The target is a bacterial 3-keto-disaccharide hydrolase domain-containing protein.

Target sequence: MKKCTQVLCLLLALLPLAVRSQSNGWISLFNGKSLEGWQVGENASSFSVENGTIKVAGPRAHLFYVGPVGEHSFKNFEFKAQVMTTPGSNSGIYFHTQYQPDGWPSYGYEVQVNNSHTDWRRTGSLYAVDDVKEVYVKDNEWYTEHIIVRGKHVTIKINDKTVVDFTEPDAVGSSDAKRKISRGTFALQGHDPKSVVYFKDIYVKPLAD

Starting antibody Fv, with its heavy chain (HC) and light chain (LC) each numbered sequentially: VH: EVKLLESGPGLVQPSQTLSLTCTVSGFESNYVDTSWVRQPPGKGLEWIAAINAYGKKTYNSALKSRLSINRDTSKSQVFLKMNSLQTEDTAIYFCTRSEHKEGLLYWGPGTMVTVSS VL: DIQMTQSPPSLSASLGDKVTITCQASQDNYGSLAWYQQKPGKAPRQLIRYVSELVLGTPSRFSGSGSGRDFSFSISNVASEDIASYYCLQFGPVLTFGAGTKLEIK

Predicted structure:
């Protein structure tokens, strides 16, 4: 009687817990197996999952985070991903953006991925806002792209080296501009058919408002 | 429709300061990158300076010590100042718009500046 | 700043010819490079961006190529409307034009 009751209580206590990969406030946005929680705008074939990575190769396309973490809406945050470029490739990571079915995302900022493309704006640039001209990392090698947004301040680090330290002017924030600090989701860019880029280990750390 | 229009003094004397204004209209956003390009009579194009929508300024290094670029977003205007004018600064001065990913796509008609006594 | 050496300074061509203009950068810049056409008394017009991408409305007889420090612009089947000066532009943190090439039809 008592042994059967204890076994039944133990079996009920073994109900599966919803597990999300977290470490020190970092929450995974990519499961390594599928694009679950992500939605492509145009040209969905440009994004695929290979060997635990998101591969982008093909015509212009953008992959938007639409999953449950933070209800895919982030104001203050840290974001990091491992990125690998092939020679001549261009890509980007958007933040404070929103799902868009086609074209270049019109909302938010883009953090550049570009180590050898013909565009002079290099990896870590806050694209066309505060650009980086130096190349800190090599094609065919994994690096960490780390984006920190607090209030009006954006810090971008490449392998822990700060390459952008930007404060948005008040005039931009009070305007009707679409490219400004606000809140929104992330997107990964597929730039053009000659650009092949890989992403893995994608995490967000929401920060207090 | 995008329009850029330069205005300036026309004739100025050597050693004076040039002041040019570019007025931008026809865009739904006031956050456009603006460059100044000049062309001496019968000669090629020379980029001078730019200011982006976020206030970042860049200058042609050969001219930098004489240049100042600023903007007034409330009036959709960009200003260029060039100190210590010389006769070699005689040129048509163009205002041009840069958008990220497209380059110098939109150009004003230009304004002639003659530096002469 | 990067210097751009454009050649030749002038060209004379017959209708239907193919012409080629070159630009060489003073250092390897991974080439944010564009080509411009300027007709007399007019502002320049962008024809090609990113070395080889035609701007909307650019006739297909125009082409661009190159990499590293060496870039080329070609007009196939030259027409009378192509009488103009042509400029390369390296657009990076600073912008540098080539000296230009004047095209005349003989």
């Amino acid at each position: 009687m008592k042994k059967c009751t204890q076994v039944l209580c133990l079996l009920l206590a073994l109900l599966p817990l919803a597990v999300r990969s977290q470490s020190n406030g970092w929450i995974s946005l990519f499961n390594g197996k599928s694009l679950e929680g992500w939605q492509v705008g145009e040209n969905a074939s440009s994004f695929s999952v290979e060997n635990g990575t998101i591969k982008v190769a093909g015509p212009r396309a953008h992959l938007f985070y639409v999953g449950p973490v933070g209800e895919h809406s982030f104001k203050n945050f840290e974001f990091k991903a491992q990125v690998m470029t092939t020679p001549g490739s261009n890509s980007g990571i958007y933040f404070h953006t929103q799902y868009q079915p086609d074209g270049w995302p019109s909302y938010g900022y883009e953090v550049q991925v570009n180590n050898s493309h013909t565009d002079w704006r290099r990896t870590g640039s806050l694209y066309a806002v505060d650009d980086v001209k130096e190349v800190y990392v090599k094609d065919n090698e994994w690096y960490t792209e780390h984006i920190i947004v607090r209030g009006k301040h954006v810090t971008i680090k490449i392998n822990d080296k700060t390459v952008v330290d930007f404060t948005e002017p008040d005039a931009v924030g009070s305007s009707d501009a679409k490219r400004k600090i606000s809140r929104g989701t992330f997107a990964l860019q597929g730039h053009d058919p000659k650009s092949v880029v890989y992403f893995k280990d994608i995490y967000v750390k929401p920060l207090a408002d | 429709e995008v329009k850029l229009l330069e205005s300036g003094p026309g004739l100025v004397q050597p050693s004076q300061t040039l002041s040019l204004t570019c007025t931008v209209s026809g865009f739904e956003s006031n956050y456009v990158d603006t460059s100044w390009v000049r062309q001496p009579p019968g000669k090629g194009l020379e980029w001078i300076a730019a200011i982006n929508a976020y206030g970042k300024k860049t200058y042609n290094s050969a001219l930098k010590s004489r240049l100042s670029i600023n903007r007034d977003t409330s009036k959709s205007q960009v200003f260029l100042k060039m100190n210590s004018l010389q006769t070699e600064d005689t040129a048509i001065y163009f205002c041009t718009r840069s958008e990220h990913k497209e380059g110098l796509l939109y150009w004003g008609p230009g304004t002639m500046v003659t530096v002469s006594s | 700043d990067i210097q751009m050496t454009q050649s030749p300074p002038s060209l004379s061509a017959s209708l239907g010819d193919k012409v080629t203009i070159t630009c060489q950068a003073s250092q390897d810049n991974y080439g944010s490079l564009a080509w411009y056409q300027q007709k007399p008394g007019k502002a320049p017009r962008q024809l090609i961006r990113y070395v080889s991408e035609l701007v909307l409305g650019t006739p297909s007889r125009f082409s661009g190529s190159g990499s590293g420090r060496d870039f080329s612009f070609s007009i196939s089947n030259v027409a009378s409307e192509d009488i103009a000066s042509y400029y390369c532009l390296q657009f990076g943190p600073v912008l540098t034009f080539g000296a230009g090439t004047k095209l005349e039809i003989k």

Nothing here is measured in a lab: every structure is computed, and every effect is a model's prediction.

The first step is LC S32M, and predicted binding to the target is sharply diminished. In the starting design, our reference for now, LC Ser32 of CDR-L1 only grazes the target's Thr118 and Trp120. Methionine may be too long for that spot, but the model finds no reliable pose, so there are no new contacts to inspect.

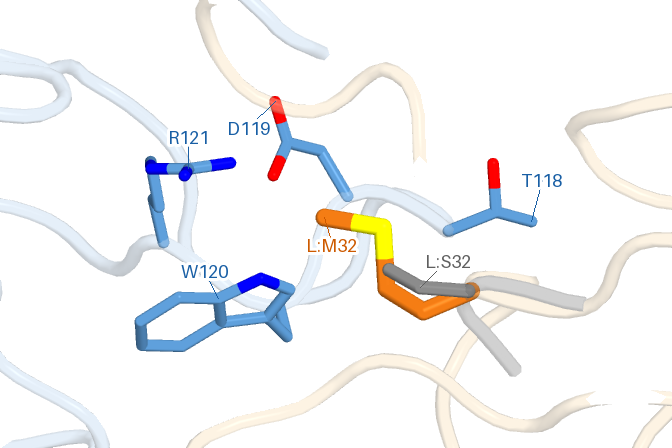
LC S32M laid onto the reference pose near target Thr118, Asp119 and Trp120, with the old side chain gray, the new one orange and target residues blue. Throughout, dashed lines are the polar contacts of just the one model drawn; the text goes by what most predictions agree on, which may be fewer bonds.

If you make LC S32L instead, predicted binding goes down. Leucine does pack against target Trp120, which the serine merely brushes, yet the design is worse off. Taken with the methionine, this suggests that a larger hydrophobic group is unwelcome here.

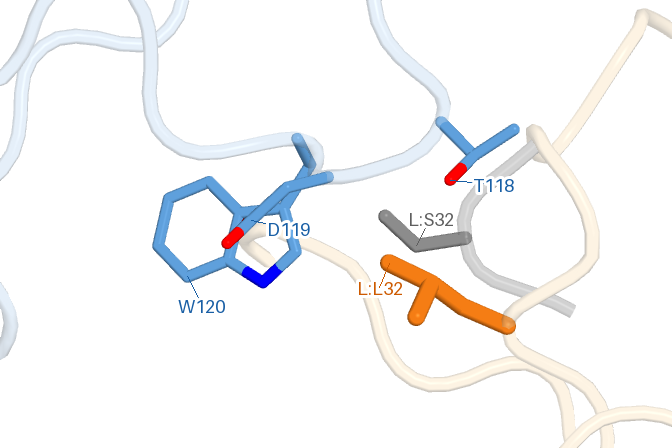
LC S32L with target Thr118, Asp119 and Trp120.

For binding to the target, LC P93D is predicted to be very harmful. LC Pro93, in CDR-L3, rests its ring on target Trp120, and with aspartate the model cannot place the antibody convincingly. A short, charged side chain is probably a poor partner for the indole, and losing proline may also loosen the loop.

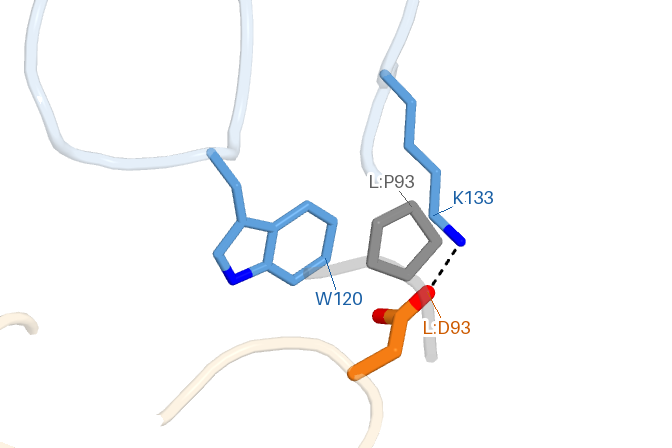
LC P93D with target Trp120 and Lys133.

The variant pairing LC Y30S with LC P93E is one to drop, as it is expected to bind worse. LC Tyr30 only skims target His117, Thr118 and Arg122, whereas the serine sits against Thr118 and Asp119 and hydrogen bonds to Thr118 through its backbone. The glutamate keeps proline's contact with Trp120 and adds a salt bridge to target Lys133. These look like gains, so the contacts don't explain the loss.

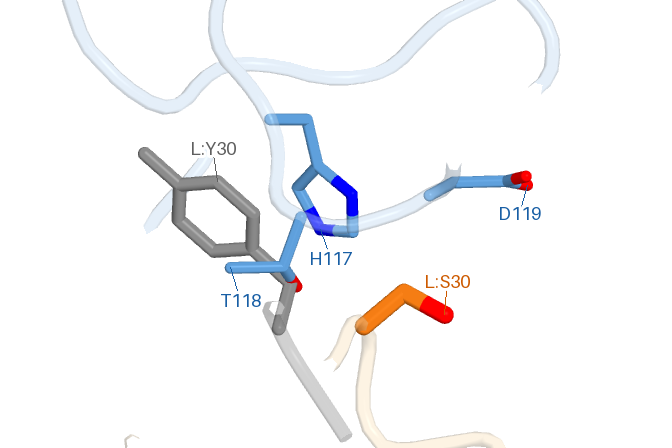
LC Y30S, with the old binder laid onto the new pose, beside target His117, Thr118 and Asp119.

With HC E28L, predicted binding is preserved. HC Glu28, in CDR-H1, hardly reaches target Asp176, and leucine finds no lasting partner. Elsewhere, HC His100 loses its packing on target Tyr127 at no evident net cost. Position 28 seems peripheral, and the reference stays as it is.

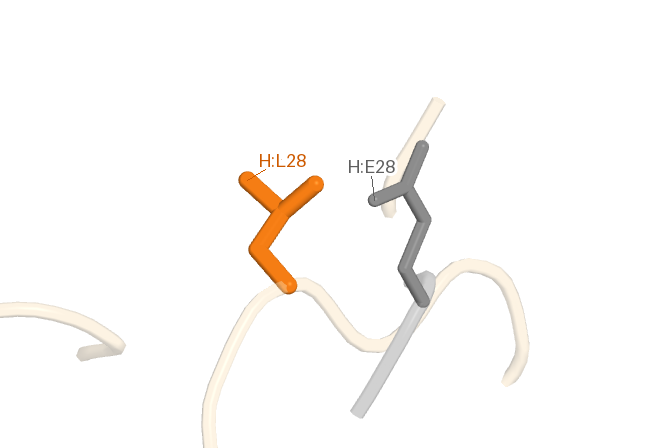
HC E28L, with the old binder laid onto the new pose and no target residue near enough to draw.

If you make HC Y54W and LC V51A together, predicted binding goes up, and both enter the reference. HC Tyr54, in CDR-H2, lies on a largely hydrophobic target patch of Tyr109, Val129, Phe166 and Val172, and hydrogen bonds to the backbone of Arg179. Tryptophan covers the same patch, hydrogen bonds to Tyr109 and packs against Arg179.

The pose shifts too: HC Tyr31 gains target Ala128 and HC Arg71 bonds to the backbone of Ala171, while HC Lys101 leaves Tyr127. LC position 51 has no stable contact before or after, but it could act indirectly, so the credit stays with the pair.

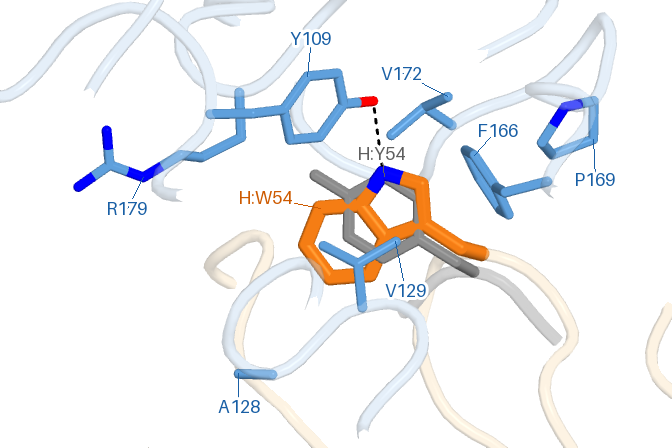
HC Y54W with target Tyr109, Val129, Phe166, Val172 and Arg179.

Combining LC Y30D with LC G92N is predicted to do serious harm. In the reference, LC Tyr30 packs against target Thr118 and LC Gly92 just meets Trp120. The variant yields no trustworthy pose. Losing the ring, adding a charge or crowding the glycine's place could each be responsible.

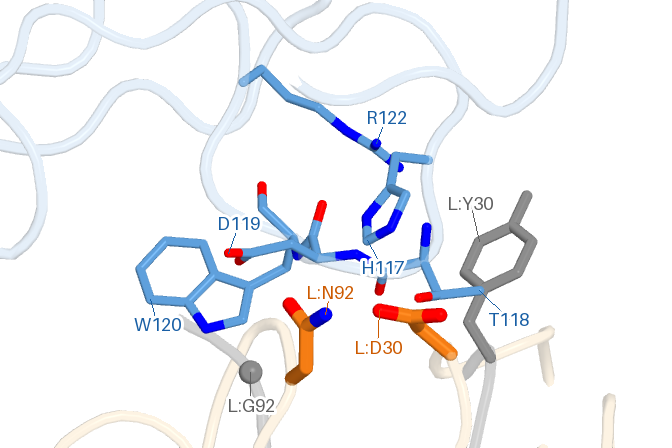
LC Y30D and LC G92N laid onto the reference pose near target Thr118, Asp119, Trp120 and Arg122.

The LC G92Y variant is also dropped, with weaker predicted binding. Where glycine has only a glancing contact with target Trp120, tyrosine hydrogen bonds to Asn90, Asp119 and His191. But the antibody moves, and although LC Tyr30 picks up target His117 and His191, HC Tyr31 loses Ala128 and its bond to Arg179, and HC Asn52 lets go of the Val129 backbone. The light chain's gains apparently come at the heavy chain's expense.

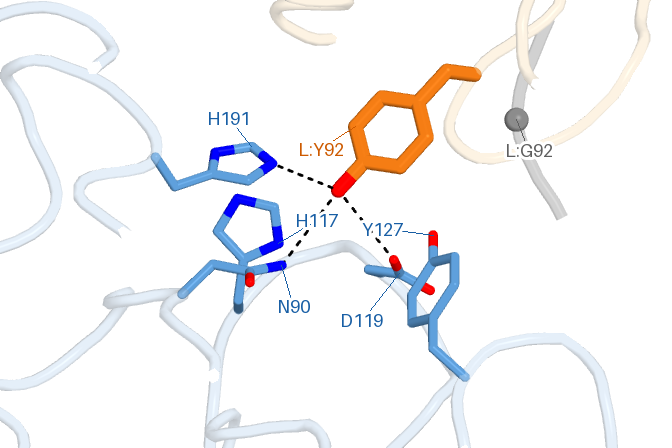
LC G92Y, with the old binder laid onto the new pose, among target Asn90, Asp119 and His191.

With HC Y31N and LC P93A, computed binding is greatly diminished. HC Tyr31 packs on target Ala128 and Arg179 and hydrogen bonds to the latter, while asparagine retains only the Arg179 packing. Alanine keeps proline's contact with Trp120 but not the one with Lys133. The pose slides, costing HC Arg71 its bond to Ala171 and LC Tyr30 its hold on Thr118. Both replacements give something up, so neither can be singled out.

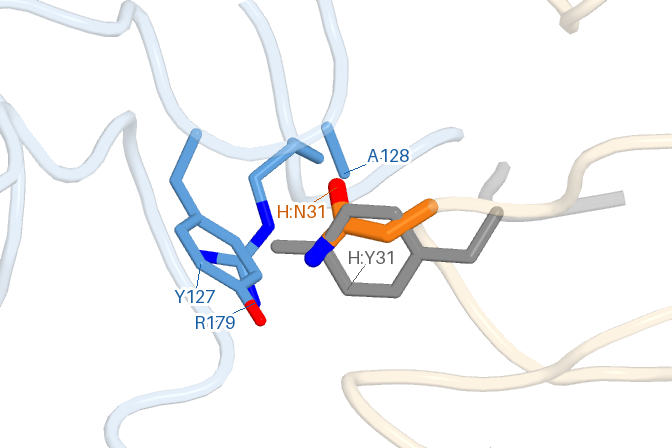
HC Y31N with target Tyr127, Ala128 and Arg179.

If you make LC Y30F, predicted binding stays put. Phenylalanine lies against target Thr118 as tyrosine does, and reaches Arg122 as well. The hydroxyl appears dispensable in this pose, but with nothing gained the reference keeps tyrosine.

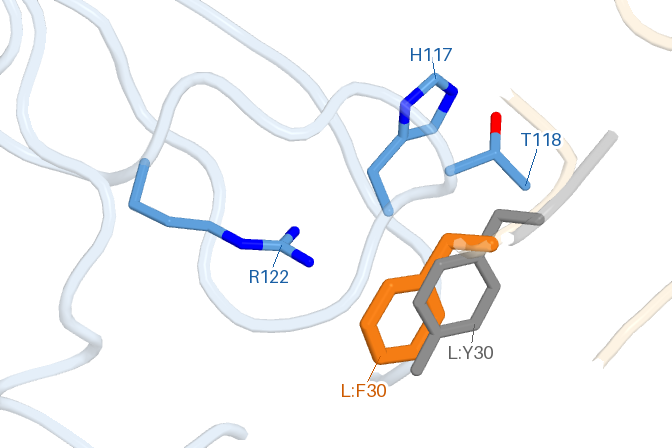
LC Y30F with target His117, Thr118 and Arg122.

For binding to the target, HC W54V is predicted to be beneficial, and it becomes the reference. Valine gives up tryptophan's contacts with target Tyr109 and Arg179 but still packs against Val129, Phe166 and Val172. The antibody resettles, with HC His100 in CDR-H3 now bonding to target Tyr94 and packing on Trp104, and HC Asp33 forming a salt bridge with Arg121. In exchange, the bonds from HC Tyr31 to Arg179 and HC Arg71 to Ala171 go. A compact side chain seems to satisfy the hydrophobic patch while letting CDR-H3 sit better.

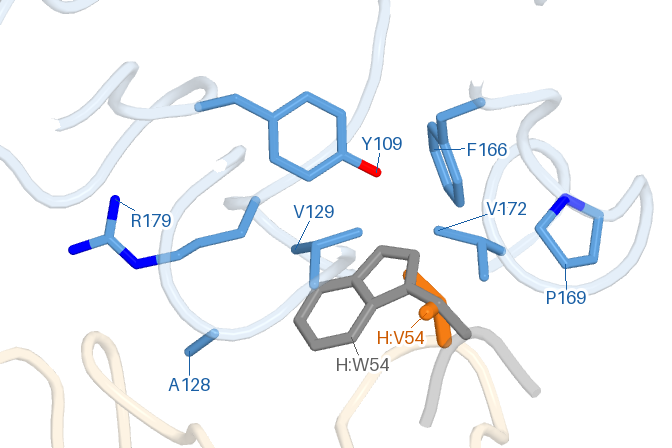
HC W54V with target Tyr109, Val129, Phe166, Val172 and Arg179.

The variant carrying HC H100F and LC G92R is dropped, since it is modelled to bind far worse. HC His100 hydrogen bonds to target Tyr94 and Glu110, which phenylalanine's ring cannot do, and its packing shrinks to Tyr127 and Arg179. Arginine, in place of a glycine that skirts target Trp120, forms a salt bridge with Asp119 and bonds to Tyr127 and His191. Meanwhile the pose shifts, pulling HC Val54 off Val172 and HC Lys101 off Trp104. Either replacement could be the cause.

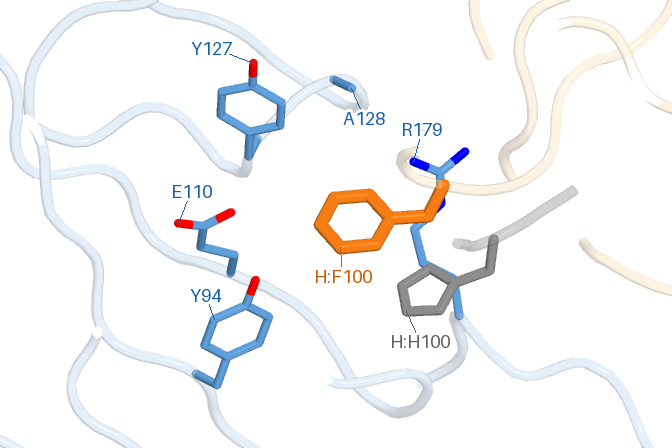
HC H100F, with the old binder laid onto the new pose, near target Tyr94, Glu110, Tyr127 and Arg179.

With LC G31R and LC S32N, predicted binding is steeply diminished. By now LC Ser32 packs on target Trp120 and hydrogen bonds to the backbone of Thr118 and Trp120. Asparagine trades all this for a bond to Asp119, the arginine loses even glycine's faint contact with Thr118, and the antibody docks differently. The result fits a need for small residues in this stretch of CDR-L1, though it doesn't separate the two.

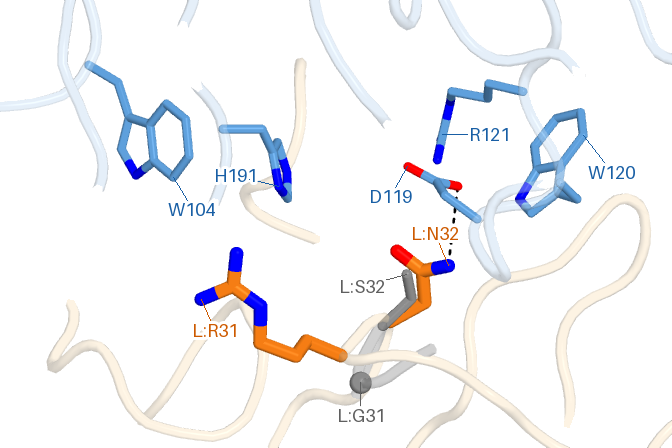
LC S32N and LC G31R, with the old binder laid onto the new pose, near target Asp119, Trp120 and Arg121.

If you make LC Y50K, expected binding goes down a long way. LC Tyr50, in CDR-L2, spreads across target His117, Thr118, Asp119 and His191. Lysine still lies on His117 and hydrogen bonds to His191, but loses Thr118 and Asp119. A thin, flexible chain is likely no substitute for a broad ring here, even with an acidic residue nearby.

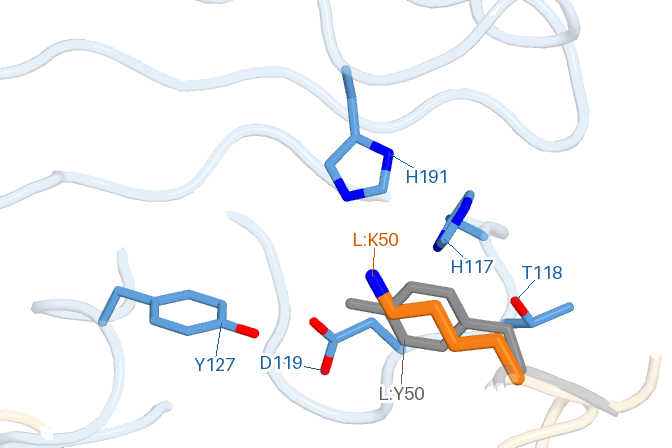
LC Y50K with target His117, Thr118, Asp119 and His191.

The model finds HC A53V beneficial for binding, and it joins the reference. HC Ala53, in CDR-H2, scarcely touches target Val172, whereas valine packs against Arg179, whose long side chain offers some nonpolar surface. HC His100 adds packing on target Tyr94 and HC Lys101 bonds to Asn90, while the salt bridge from HC Asp33 to Arg121 is lost. The extra methyl groups may fill a gap and steady the heavy chain.

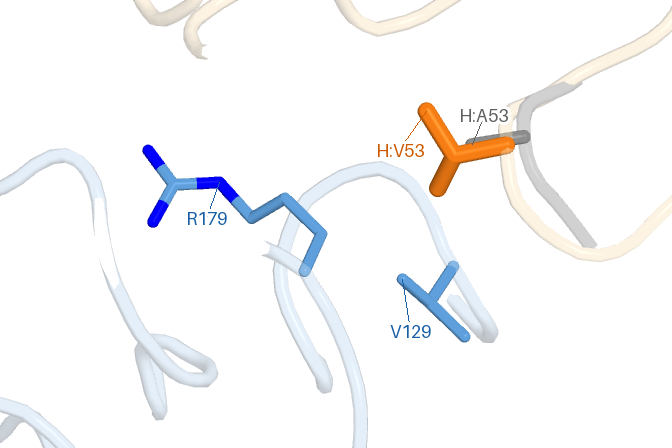
HC A53V with target Val129 and Arg179.

The HC Y31N variant, now without a second replacement, brings no predicted gain or loss and is not kept. Neither tyrosine nor asparagine holds a steady contact in the current pose, though the backbone of HC His100 gains a bond to target Trp104. This doesn't pin the earlier loss on LC P93A, because in that pose HC Tyr31 was engaged with the target.

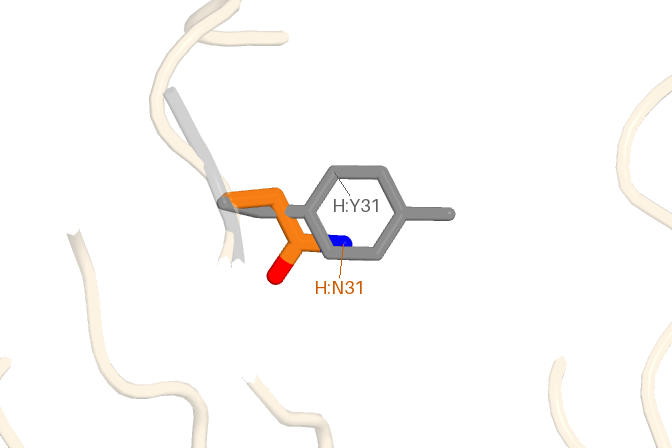
HC Y31N, with no target residue near enough to draw.

With LC G92Y in the current reference, predicted binding is heavily diminished. This time tyrosine packs on target Trp120, which glycine only brushes, and on Lys133. Some neighbors gain contacts, including HC Asn30 with target Trp104, but LC Tyr30 loses Trp120 and Arg122, and HC Val54 loses Phe166. Once again, bulk here seems to disturb contacts elsewhere.

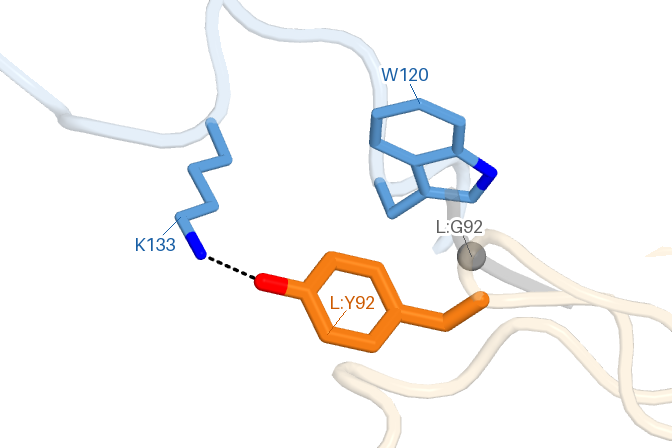
LC G92Y with target Trp120 and Lys133.

The best design overall carries HC A53V, HC Y54V and LC V51A. It is predicted to bind far better than the start, with a confidently modelled interface.

Final sequence: VH: EVKLLESGPGLVQPSQTLSLTCTVSGFESNYVDTSWVRQPPGKGLEWIAAINVVGKKTYNSALKSRLSINRDTSKSQVFLKMNSLQTEDTAIYFCTRSEHKEGLLYWGPGTMVTVSS VL: DIQMTQSPPSLSASLGDKVTITCQASQDNYGSLAWYQQKPGKAPRQLIRYASELVLGTPSRFSGSGSGRDFSFSISNVASEDIASYYCLQFGPVLTFGAGTKLEIK

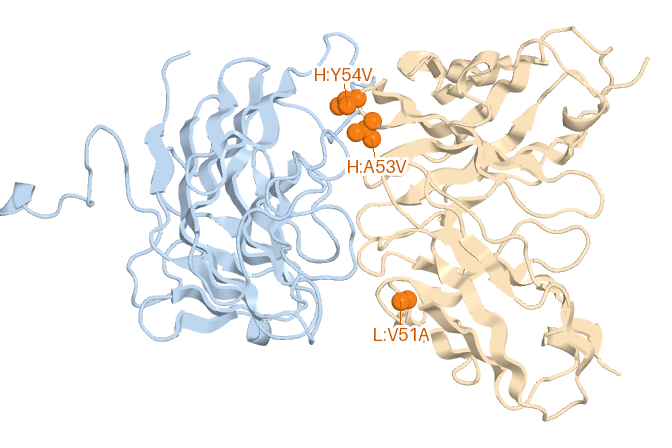
The whole final complex, with the target pale blue, the binder pale orange and side chains that differ from the start as orange spheres.

So what does this target want? In CDR-H2, the predictions favor compact hydrophobic side chains: HC Val54 on target Val129, Phe166, Pro169 and Val172, and HC Val53 against Arg179. Beside them, HC Asn52 bonds to the backbone of Ala128 and Val129, and HC Lys56 pairs with Asp130. In CDR-H3, the modelled interface relies on residues that can both pack and hydrogen bond. HC His100 bonds to target Tyr94 and Glu110, and HC Lys101 pairs with Glu110 and bonds to Asn90, Gln112 and Gln189, while both lie against Trp104 and Tyr127. Of these polar residues, only HC His100 is ever replaced, and never alone.

The light chain holds the target loop from His117 to Trp120. Here the predictions favor a broad ring at LC 50, a small serine at LC 32, glycine at LC 92 and proline at LC 93, with either tyrosine or phenylalanine tolerated at LC 30. They argue against bulk at LC 32 or 92, lysine at LC 50 and acidic residues at LC 93. They also caution against judging a replacement by its own new hydrogen bonds or salt bridges, which here often accompany lost contacts elsewhere and weaker predicted binding.